The target is a fungal protein containing a killer toxin Kp4 domain, and the binder is an antibody Fv. The site combines a loop and short helix rich in small polar residues with a neighboring surface of strands and a second helical patch.

Target sequence: MHFTTLIASAVLALGVSAEGINCHGSSNCANAGFKLTGLLRTAQDLNDNKWYYNGQHIACWQALDKTGFCAFLQNTGGLPGKDIKKLLQELVNHGCAKCGSVPAFYPSDNDIKSHGMLTVNYVSKTNCNGLC

Starting design: VH: QVQLVQSGAEVKKPGASVKVSCKVSGYTFGSYEVHWVRQAPGKGLEWMGGFDVLFSTAIYAQKFQGRVTMTEDTSTDTAYMELSSLRSEDTAVYYCATEDWLSPIKGALLPWGRGTLVTVSS VL: QSALTQPPSASGSPGQSVTISCTGTSSDIGGYNFVSWYQQHPGKAPKLMIYEVSKRPSGVPDRFSGSKSGNTASLTVSGLQAEDEADYYCSSFVVGEDIFVFGTGTKVTVL

Predicted structure:
């Protein structure tokens, strides 16, 4: 009973979303073979200083038929590999098992309209310009 | 709020083509798919194919492979379905419907356009 | 892709329950938990009533329920009301193929 009043006050004080991460994606993300932790492990080989731009398949888990799951940027000015690794780790820490999106400036500024996001999702035709 | 606004009814002759439009508003960043489903008069729903807006890739139902093209114009957020070599049995209401990657609703289509009647007659 | 099989019609009196079956194969209904149900009134677009076998979108009353066993999914409409008179379609999404398969449709009549 007493904590209900305090929670209401704290909610009104928040001007910035505390979360900003989601674990959503294509319905194909229910693929039994793909795991986000595996993609994170592959991504450890990214060059920290190489820059990636929107729509590039940065790191992928690729099936035999060249479908798969890739990390890619949306609505960013580009990000270096060290930031990609950090953001992928944030998806895993949040509890995403397969797919999801994290704001590019997570957690300090979760406005994806301003800064964009890193997304892991299904891709029907992978191109391994990054890591596979 | 997501809205799908479809082009108006069309009357075509056999052998012609039709191009139905679906203007999509309320999504951002291309994080959705547009699917096309048709329904002949008195018949059930039939999936025609889907289009990944972000990567501009389409998957077509085998029945329509070779006759259907699905595209999108990112400058106007308008999806298109073009069906060629029309026959009388292509008379149907053609719906666009979406799958939102950021929605918790999976394996289903929501929302739907109101449909576009295409009549193929001599 | 073969359509999912539904009975062509079902009926009940107000307040009763109606259950509609949707039978597929191990490659669709039996293989994935992506079964959906759509309600369609004449002249209207389909409306999503159930997704992921048994989940309801916001605004769909809990008298609509879904389940599956093996290769057969079911929609149950309890407390039948006049506005429930419509066509009902099941669908299955096949993971990895990005393919939707629709059922043959069931016309529900409220007596």
């Amino acid at each position: 009973m007493h904590f209900t009043t305090l929670i209401a006050s704290a909610v009104l004080a928040l001007g910035v979303s505390a979360e900003g991460i989601n674990c959503h994606g294509s319905s194909n993300c229910a693929n039994a073979g793909f795991k986000l932790t595996g993609l994170l492990r592959t991504a450890q080989d990214l060059n920290d200083n190489k820059w990636y731009y929107n729509g590039q398949h940065i790191a992928c888990w690729q099936a035999l038929d060249k479908t798969g799951f890739c990390a890619f940027l949306q609505n960013t000015g580009g990000l270096p590999g060290k930031d990609i690794k950090k953001l992928l780790q944030e998806l895993v820490n949040h509890g995403c098992a397969k797919c999801g999106s994290v704001p590019a400036f997570y957690p300090s500024d979760n406005d994806i309209k301003s800064h964009g996001m890193l997304t892991v999702n299904y891709v029907s035709k992978t191109n391994c310009n990054g890591l596979c | 709020q997501v809205q799908l606004v479809q082009s108006g009814a069309e009357v075509k002759k056999p052998g012609a083509s039709v191009k139905v439009s679906c203007k999509v508003s309320g999504y951002t960043f291309g994080s959705y798919e547009v699917h096309w489903v048709r329904q002949a008069p008195g018949k059930g729903l039939e999936w025609m194919g889907g289009f990944d807006v972000l990567f501009s890739t389409a998957i077509y139902a085998q029945k329509f492979q070779g006759r259907v093209t699905m595209t999108e114009d990112t400058s106007t957020d308008t999806a298109y379905m073009e069906l060629s070599s029309l026959r009388s049995e292509d008379t149907a209401v053609y719906y666009c419907a979406t799958e939102d990657w950021l929605s918790p609703i999976k394996g289903a289509l929501l929302p739907w356009g109101r449909g576009t009647l295409v009549t193929v007659s001599s | 892709q073969s359509a999912l099989t539904q009975p062509p019609s079902a009926s009940g009196s107000p307040g009763q329950s109606v259950t509609i079956s949707c039978t597929g194969t191990s490659s669709d209904i039996g293989g994935y938990n992506f079964v959906s149900w759509y309600q369609q009134h004449p002249g209207k677009a389909p409306k999503l009533m159930i997704y992921e076998v048994s989940k309801r979108p916001s605004g769909v009353p809990d008298r609509f329920s879904g389940s599956k066993s093996g290769n057969t999914a079911s929609l149950t409409v309890s407390g039948l009301q006049a506005e429930d008179e419509a066509d009902y379609y099941c669908s299955s999404f096949v993971v990895g193929e990005d393919i939707f398969v629709f059922g043959t449709g069931t016309k529900v009549t409220v007596l």

All structures and binding outcomes here are computed, not measured. Numbering runs sequentially along each chain. Binder residues are marked VH or VL, and unmarked residues belong to the target.

## VH Ser103Asn

VH Ser103, in CDR-H3, only grazes target His24. Swapping it for asparagine yields a binder predicted to grip far less firmly than the starting design, which remains the working design. The variant has no reliable pose, and so slight a contact does not explain the loss.

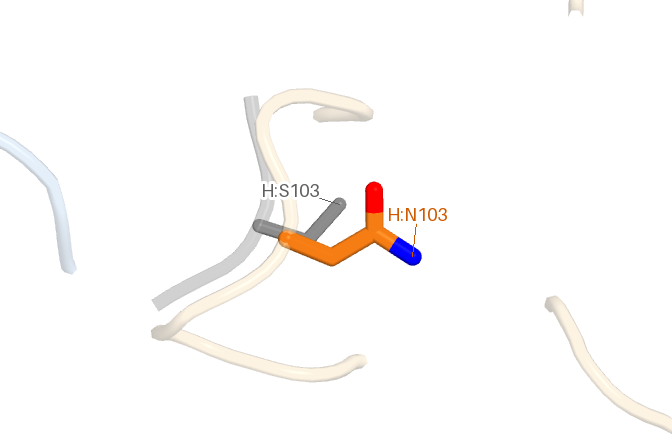
VH Ser103Asn overlaid on the earlier pose, with the old side chain gray and the new one orange; target residues, blue in other close-ups, are too distant to draw. Throughout, dashed lines are the polar contacts of just the one model drawn; the text follows the consensus of the predictions, so the two can differ.

## VH Thr28Asp

VH Thr28, in CDR-H1, makes no steady contact with the target. Given aspartate here, the binder is predicted to bind better, and the swap joins the working design. VH Asp28 forms a salt bridge with target Lys113, and VL Val95 gains contact with Asn31. The new charge pair is the probable source of the improvement.

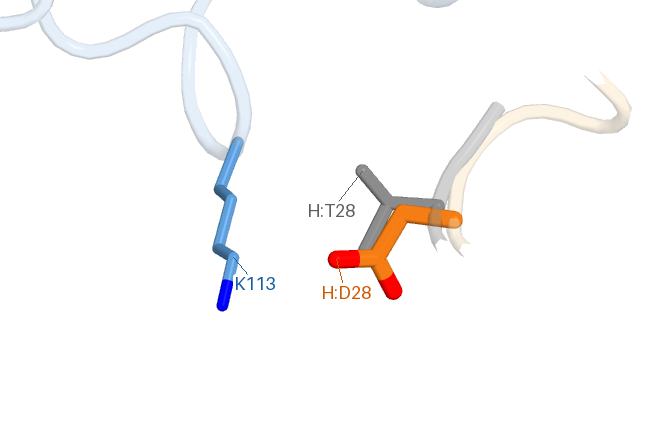
VH Thr28Asp with target Lys113.

## VH Asp28Ile/Phe55Tyr

VH Asp28 pairs with target Lys113, while VH Phe55, in CDR-H2, rests against Gly55, His57, Phe72 and Val123. The double variant is predicted to be a much worse binder than the working design and is dropped. It cannot be placed with confidence. Isoleucine cannot form the salt bridge and the tyrosine hydroxyl may crowd its neighbors, but the two effects are not separated.

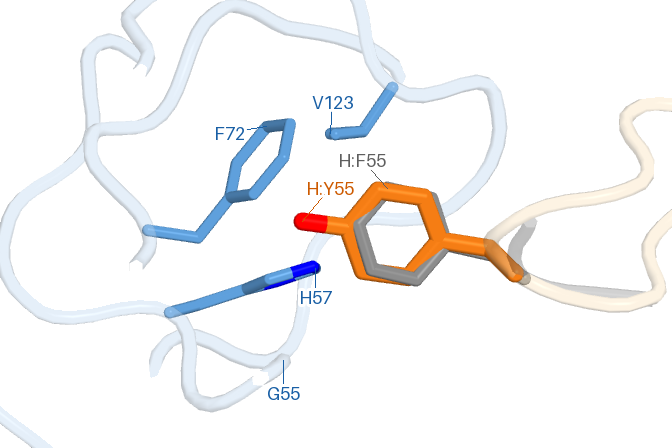
VH Phe55Tyr with target Gly55, His57, Phe72 and Val123.

## VH Lys106Leu

VH Lys106, in CDR-H3, hydrogen bonds to the backbone of target Gly25. Leucine yields a far weaker predicted grip than the working design has, so lysine stays. No dependable pose emerges, plausibly because a hydrocarbon side chain offers the target backbone no hydrogen bond donor.

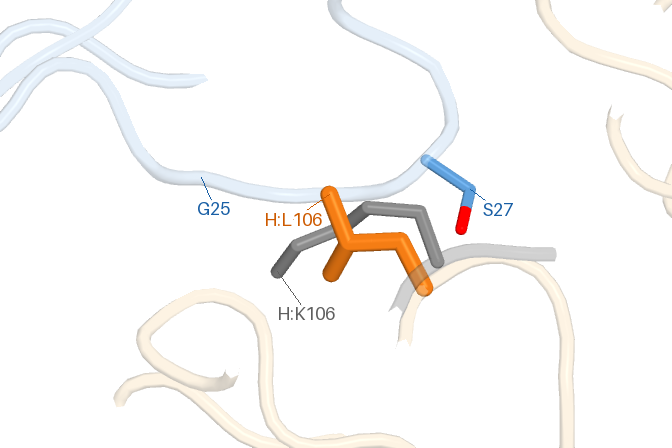
VH Lys106Leu overlaid on the earlier pose, with target Gly25 and Ser27.

## VH Asp28Asn/Lys106Arg

These conservative swaps alter the binder's partners for target Lys113 and the Gly25 backbone. With both, the binder is expected to bind much worse, and neither is kept. Neutral VH Asn28 hardly contacts Lys113, and VH Arg106 bonds to the backbone of Cys23 instead of Gly25. The lost charge pair, the shifted hydrogen bond or both could be responsible.

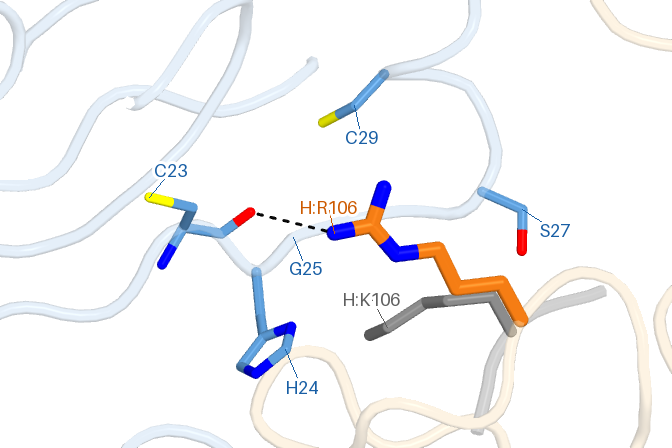
VH Lys106Arg with target Cys23, His24, Gly25, Ser27 and Cys29.

## VH Glu99Pro

VH Glu99, in CDR-H3, hydrogen bonds to both the backbone and side chain of target Ser27. The proline variant is modelled as a far poorer binder than the working design and is discarded. Its placement is uncertain. Proline cannot replace the carboxylate's bonds, and its ring may also distort the loop.

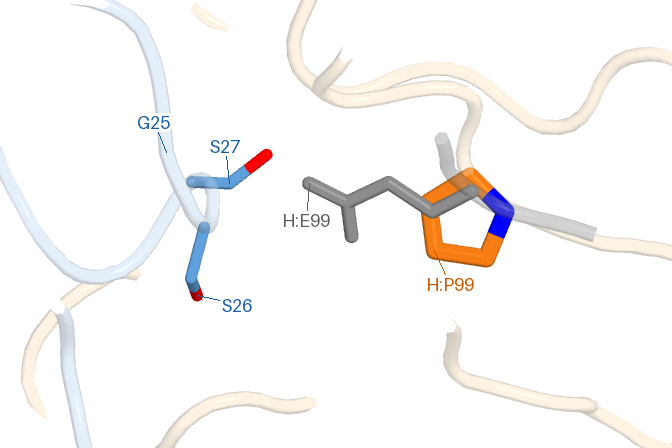
VH Glu99Pro overlaid on the earlier pose, with target Gly25, Ser26 and Ser27.

## VH Ser31Ala/Phe55Leu

VH Ser31, in CDR-H1, hydrogen bonds to target Gln74, and VH Phe55 covers the patch around His57, Phe72 and Val123. Together the swaps yield a much looser predicted hold, leaving the working design unchanged. No convincing pose is found. Losing either the hydroxyl or the broad aromatic face could account for this.

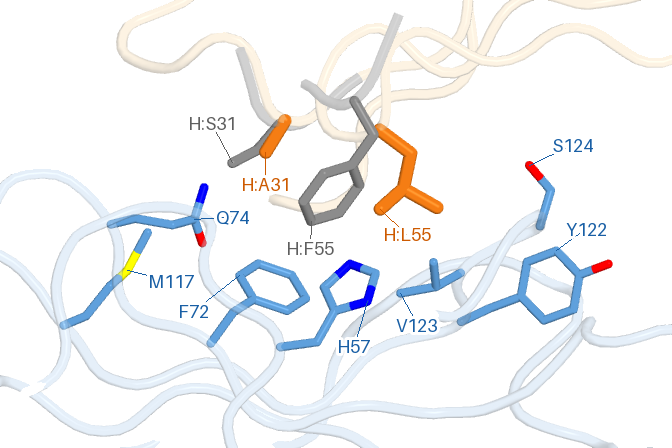
VH Ser31Ala/Phe55Leu overlaid on the earlier pose, with target residues including His57, Phe72, Gln74 and Val123.

## VL Gly96Leu

VL Gly96, in CDR-L3, hydrogen bonds through its backbone to target Asn28. If given leucine, the binder is expected to bind far worse, so glycine is retained. The variant lacks a reliable pose. A bulky side chain may block the close approach or disfavor the backbone shape that the bond needs.

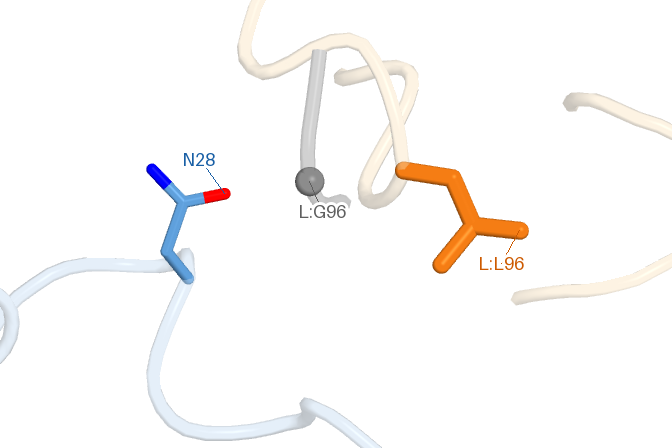
VL Gly96Leu overlaid on the earlier pose, with target Asn28.

## VH Gly107Val

The backbone of VH Gly107, in CDR-H3, hydrogen bonds to target Ser27. The valine variant is a far worse predicted binder than the working design and is set aside. Its position on the target is unresolved. Valine branches close to the backbone and probably fits poorly where binder and target meet so closely.

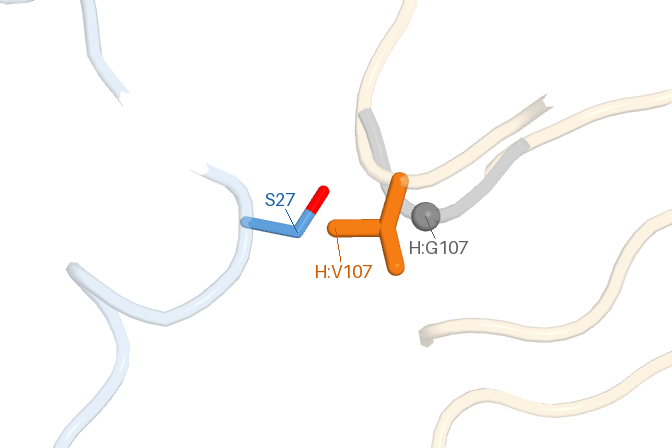
VH Gly107Val overlaid on the earlier pose, with target Ser27.

## VH Leu54Phe

VH Leu54, in CDR-H2, lies against target Phe72. Phenylalanine yields a binder predicted to grip much more firmly, and this becomes the working design. The ring keeps the Phe72 contact and extends to Gly55 and Gln74, while VH Trp101 now also meets Phe72. The larger, flatter side chain appears to complete an aromatic cluster around that target residue.

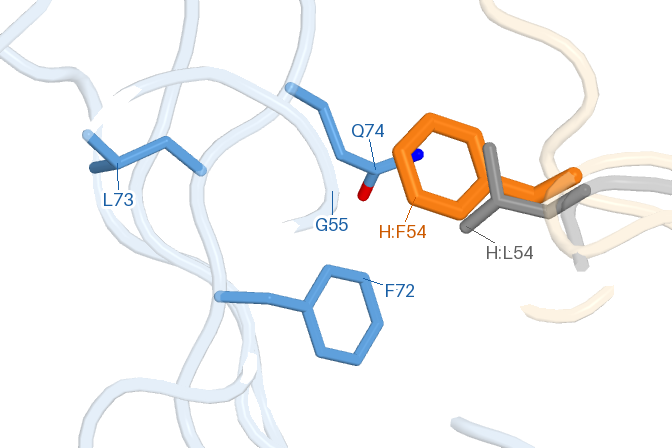
VH Leu54Phe with target Gly55, Phe72, Leu73 and Gln74.

## VH Leu102Phe/VL Phe34Leu

VH Leu102, in CDR-H3, only brushes target Asn22, His24 and Ser101, while VL Phe34, in CDR-L1, sits against Ser27 and Ala30. With both swaps, the binder is predicted to bind better, and both are carried forward. VH Phe102 settles against Met117, whereas VL Leu34 keeps only faint contact with Ser27 and Ala30, and VH Trp101 loses its contact with Ser26. Packing between the ring and methionine may outweigh these losses, although neither swap is tested alone.

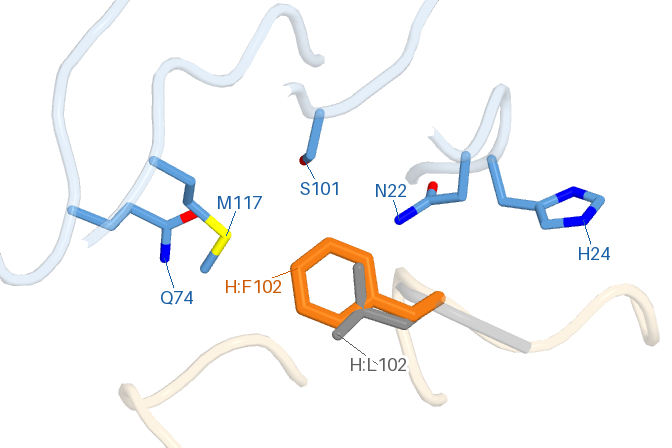
VH Leu102Phe with target Asn22, His24, Gln74, Ser101 and Met117.

## VH Phe54Ile

VH Phe54 spans target Gly55, Phe72 and Gln74. The isoleucine variant is computed to be a much worse binder than the working design, so phenylalanine stays. Like the earlier leucine, isoleucine reaches only Phe72, and renewed contact between VH Trp101 and Ser26 does not compensate. Both aliphatic residues seem too small to cover this patch.

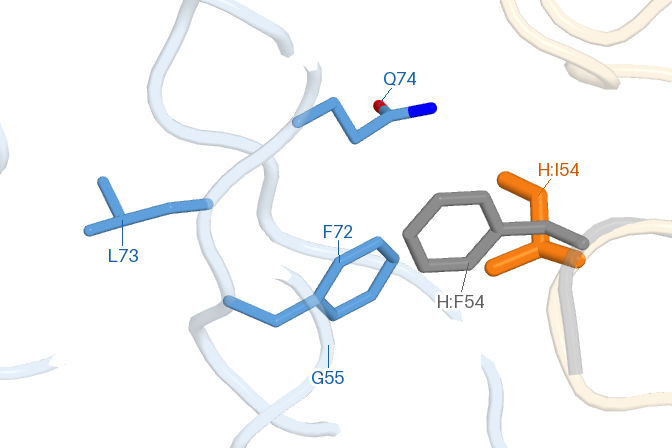
VH Phe54Ile with target Gly55, Phe72, Leu73 and Gln74.

## VL Phe93Glu

VL Phe93, in CDR-L3, presses against target Ser27 and Asn28. Glutamate yields a far weaker predicted grip and is not adopted. No trustworthy pose results. Although these target residues are polar, the swap probably removes a supporting surface and places a charge where it is poorly solvated.

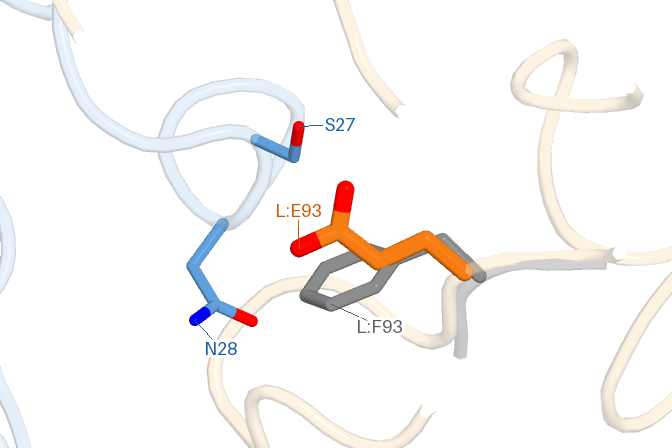
VL Phe93Glu overlaid on the earlier pose, with target Ser27 and Asn28.

## VH Ser103Pro

VH Ser103 still makes only marginal contact with target His24. Given proline, the binder is predicted to bind far worse, and serine is kept. As with asparagine, the pose is uncertain and direct contacts offer no explanation. Serine may instead help maintain the shape of CDR-H3.

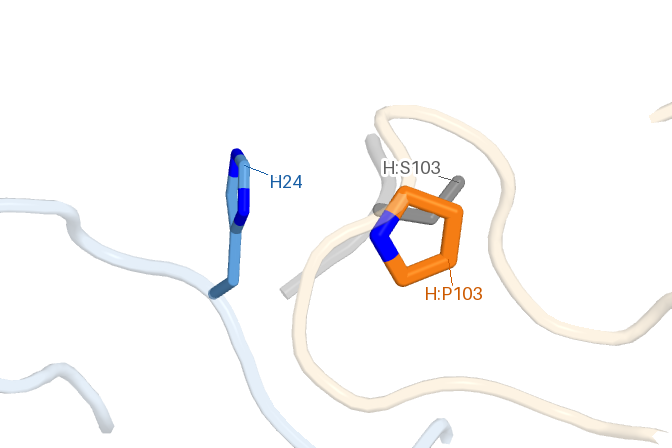
VH Ser103Pro with target His24.

## VH Phe29Tyr

VH Phe29, in CDR-H1, bonds through its backbone to target Gln74 and nestles among Asn75, Ile112, Lys113 and Met117. The tyrosine variant is predicted to be about as good a binder as the working design, which is left unchanged. Tyrosine preserves these contacts and adds a hydrogen bond to the Lys113 backbone, but the VH Asp28 salt bridge is lost. The gain and loss may roughly cancel.

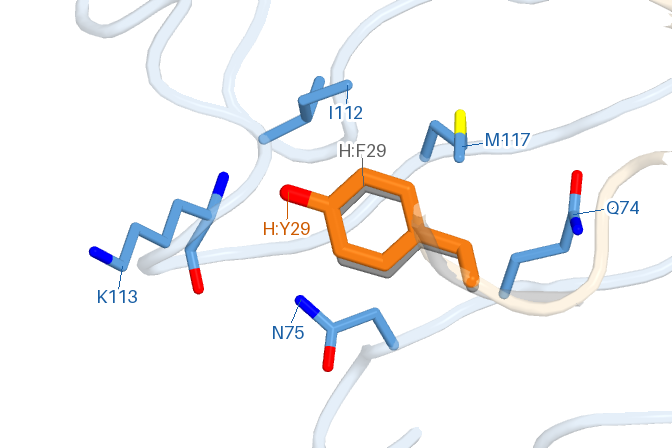
VH Phe29Tyr with target Gln74, Asn75, Ile112, Lys113 and Met117.

## The resulting design

The best design overall carries VH Thr28Asp/Leu54Phe/Leu102Phe and VL Phe34Leu. It is predicted to bind far better than the starting design, and its interface is modelled with confidence.

Final sequence: VH: QVQLVQSGAEVKKPGASVKVSCKVSGYDFGSYEVHWVRQAPGKGLEWMGGFDVFFSTAIYAQKFQGRVTMTEDTSTDTAYMELSSLRSEDTAVYYCATEDWFSPIKGALLPWGRGTLVTVSS VL: QSALTQPPSASGSPGQSVTISCTGTSSDIGGYNLVSWYQQHPGKAPKLMIYEVSKRPSGVPDRFSGSKSGNTASLTVSGLQAEDEADYYCSSFVVGEDIFVFGTGTKVTVL

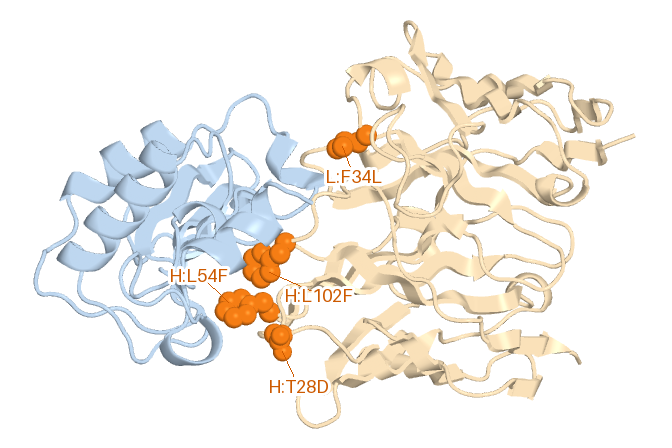
The final complex, with the target pale blue, the binder pale orange and side chains that differ from the start as orange spheres.

The predictions favor aromatic side chains over the target's strands and nearby helix. Phenylalanines at VH 54 and VH 55 join VH Trp101 around target Phe72, and either phenylalanine or tyrosine at VH 29 suits the patch by Ile112 and Met117. VH Phe102 also reaches Met117, though it is supported only in combination with VL Leu34. Aspartate at VH 28 supplies a favorable charge opposite Lys113.

Along the target stretch from Gly25 to Asn28, the predictions favor keeping the hydrogen bonding side chains of VH Glu99 and VH Lys106, the glycines at VH 107 and VL 96, and the ring of VL Phe93. They argue against adding bulk at those glycines, removing those polar groups, placing a negative charge at VL 93 or using an aliphatic residue at VH 54. They also favor leaving VH Ser103 alone, despite how little it touches the target.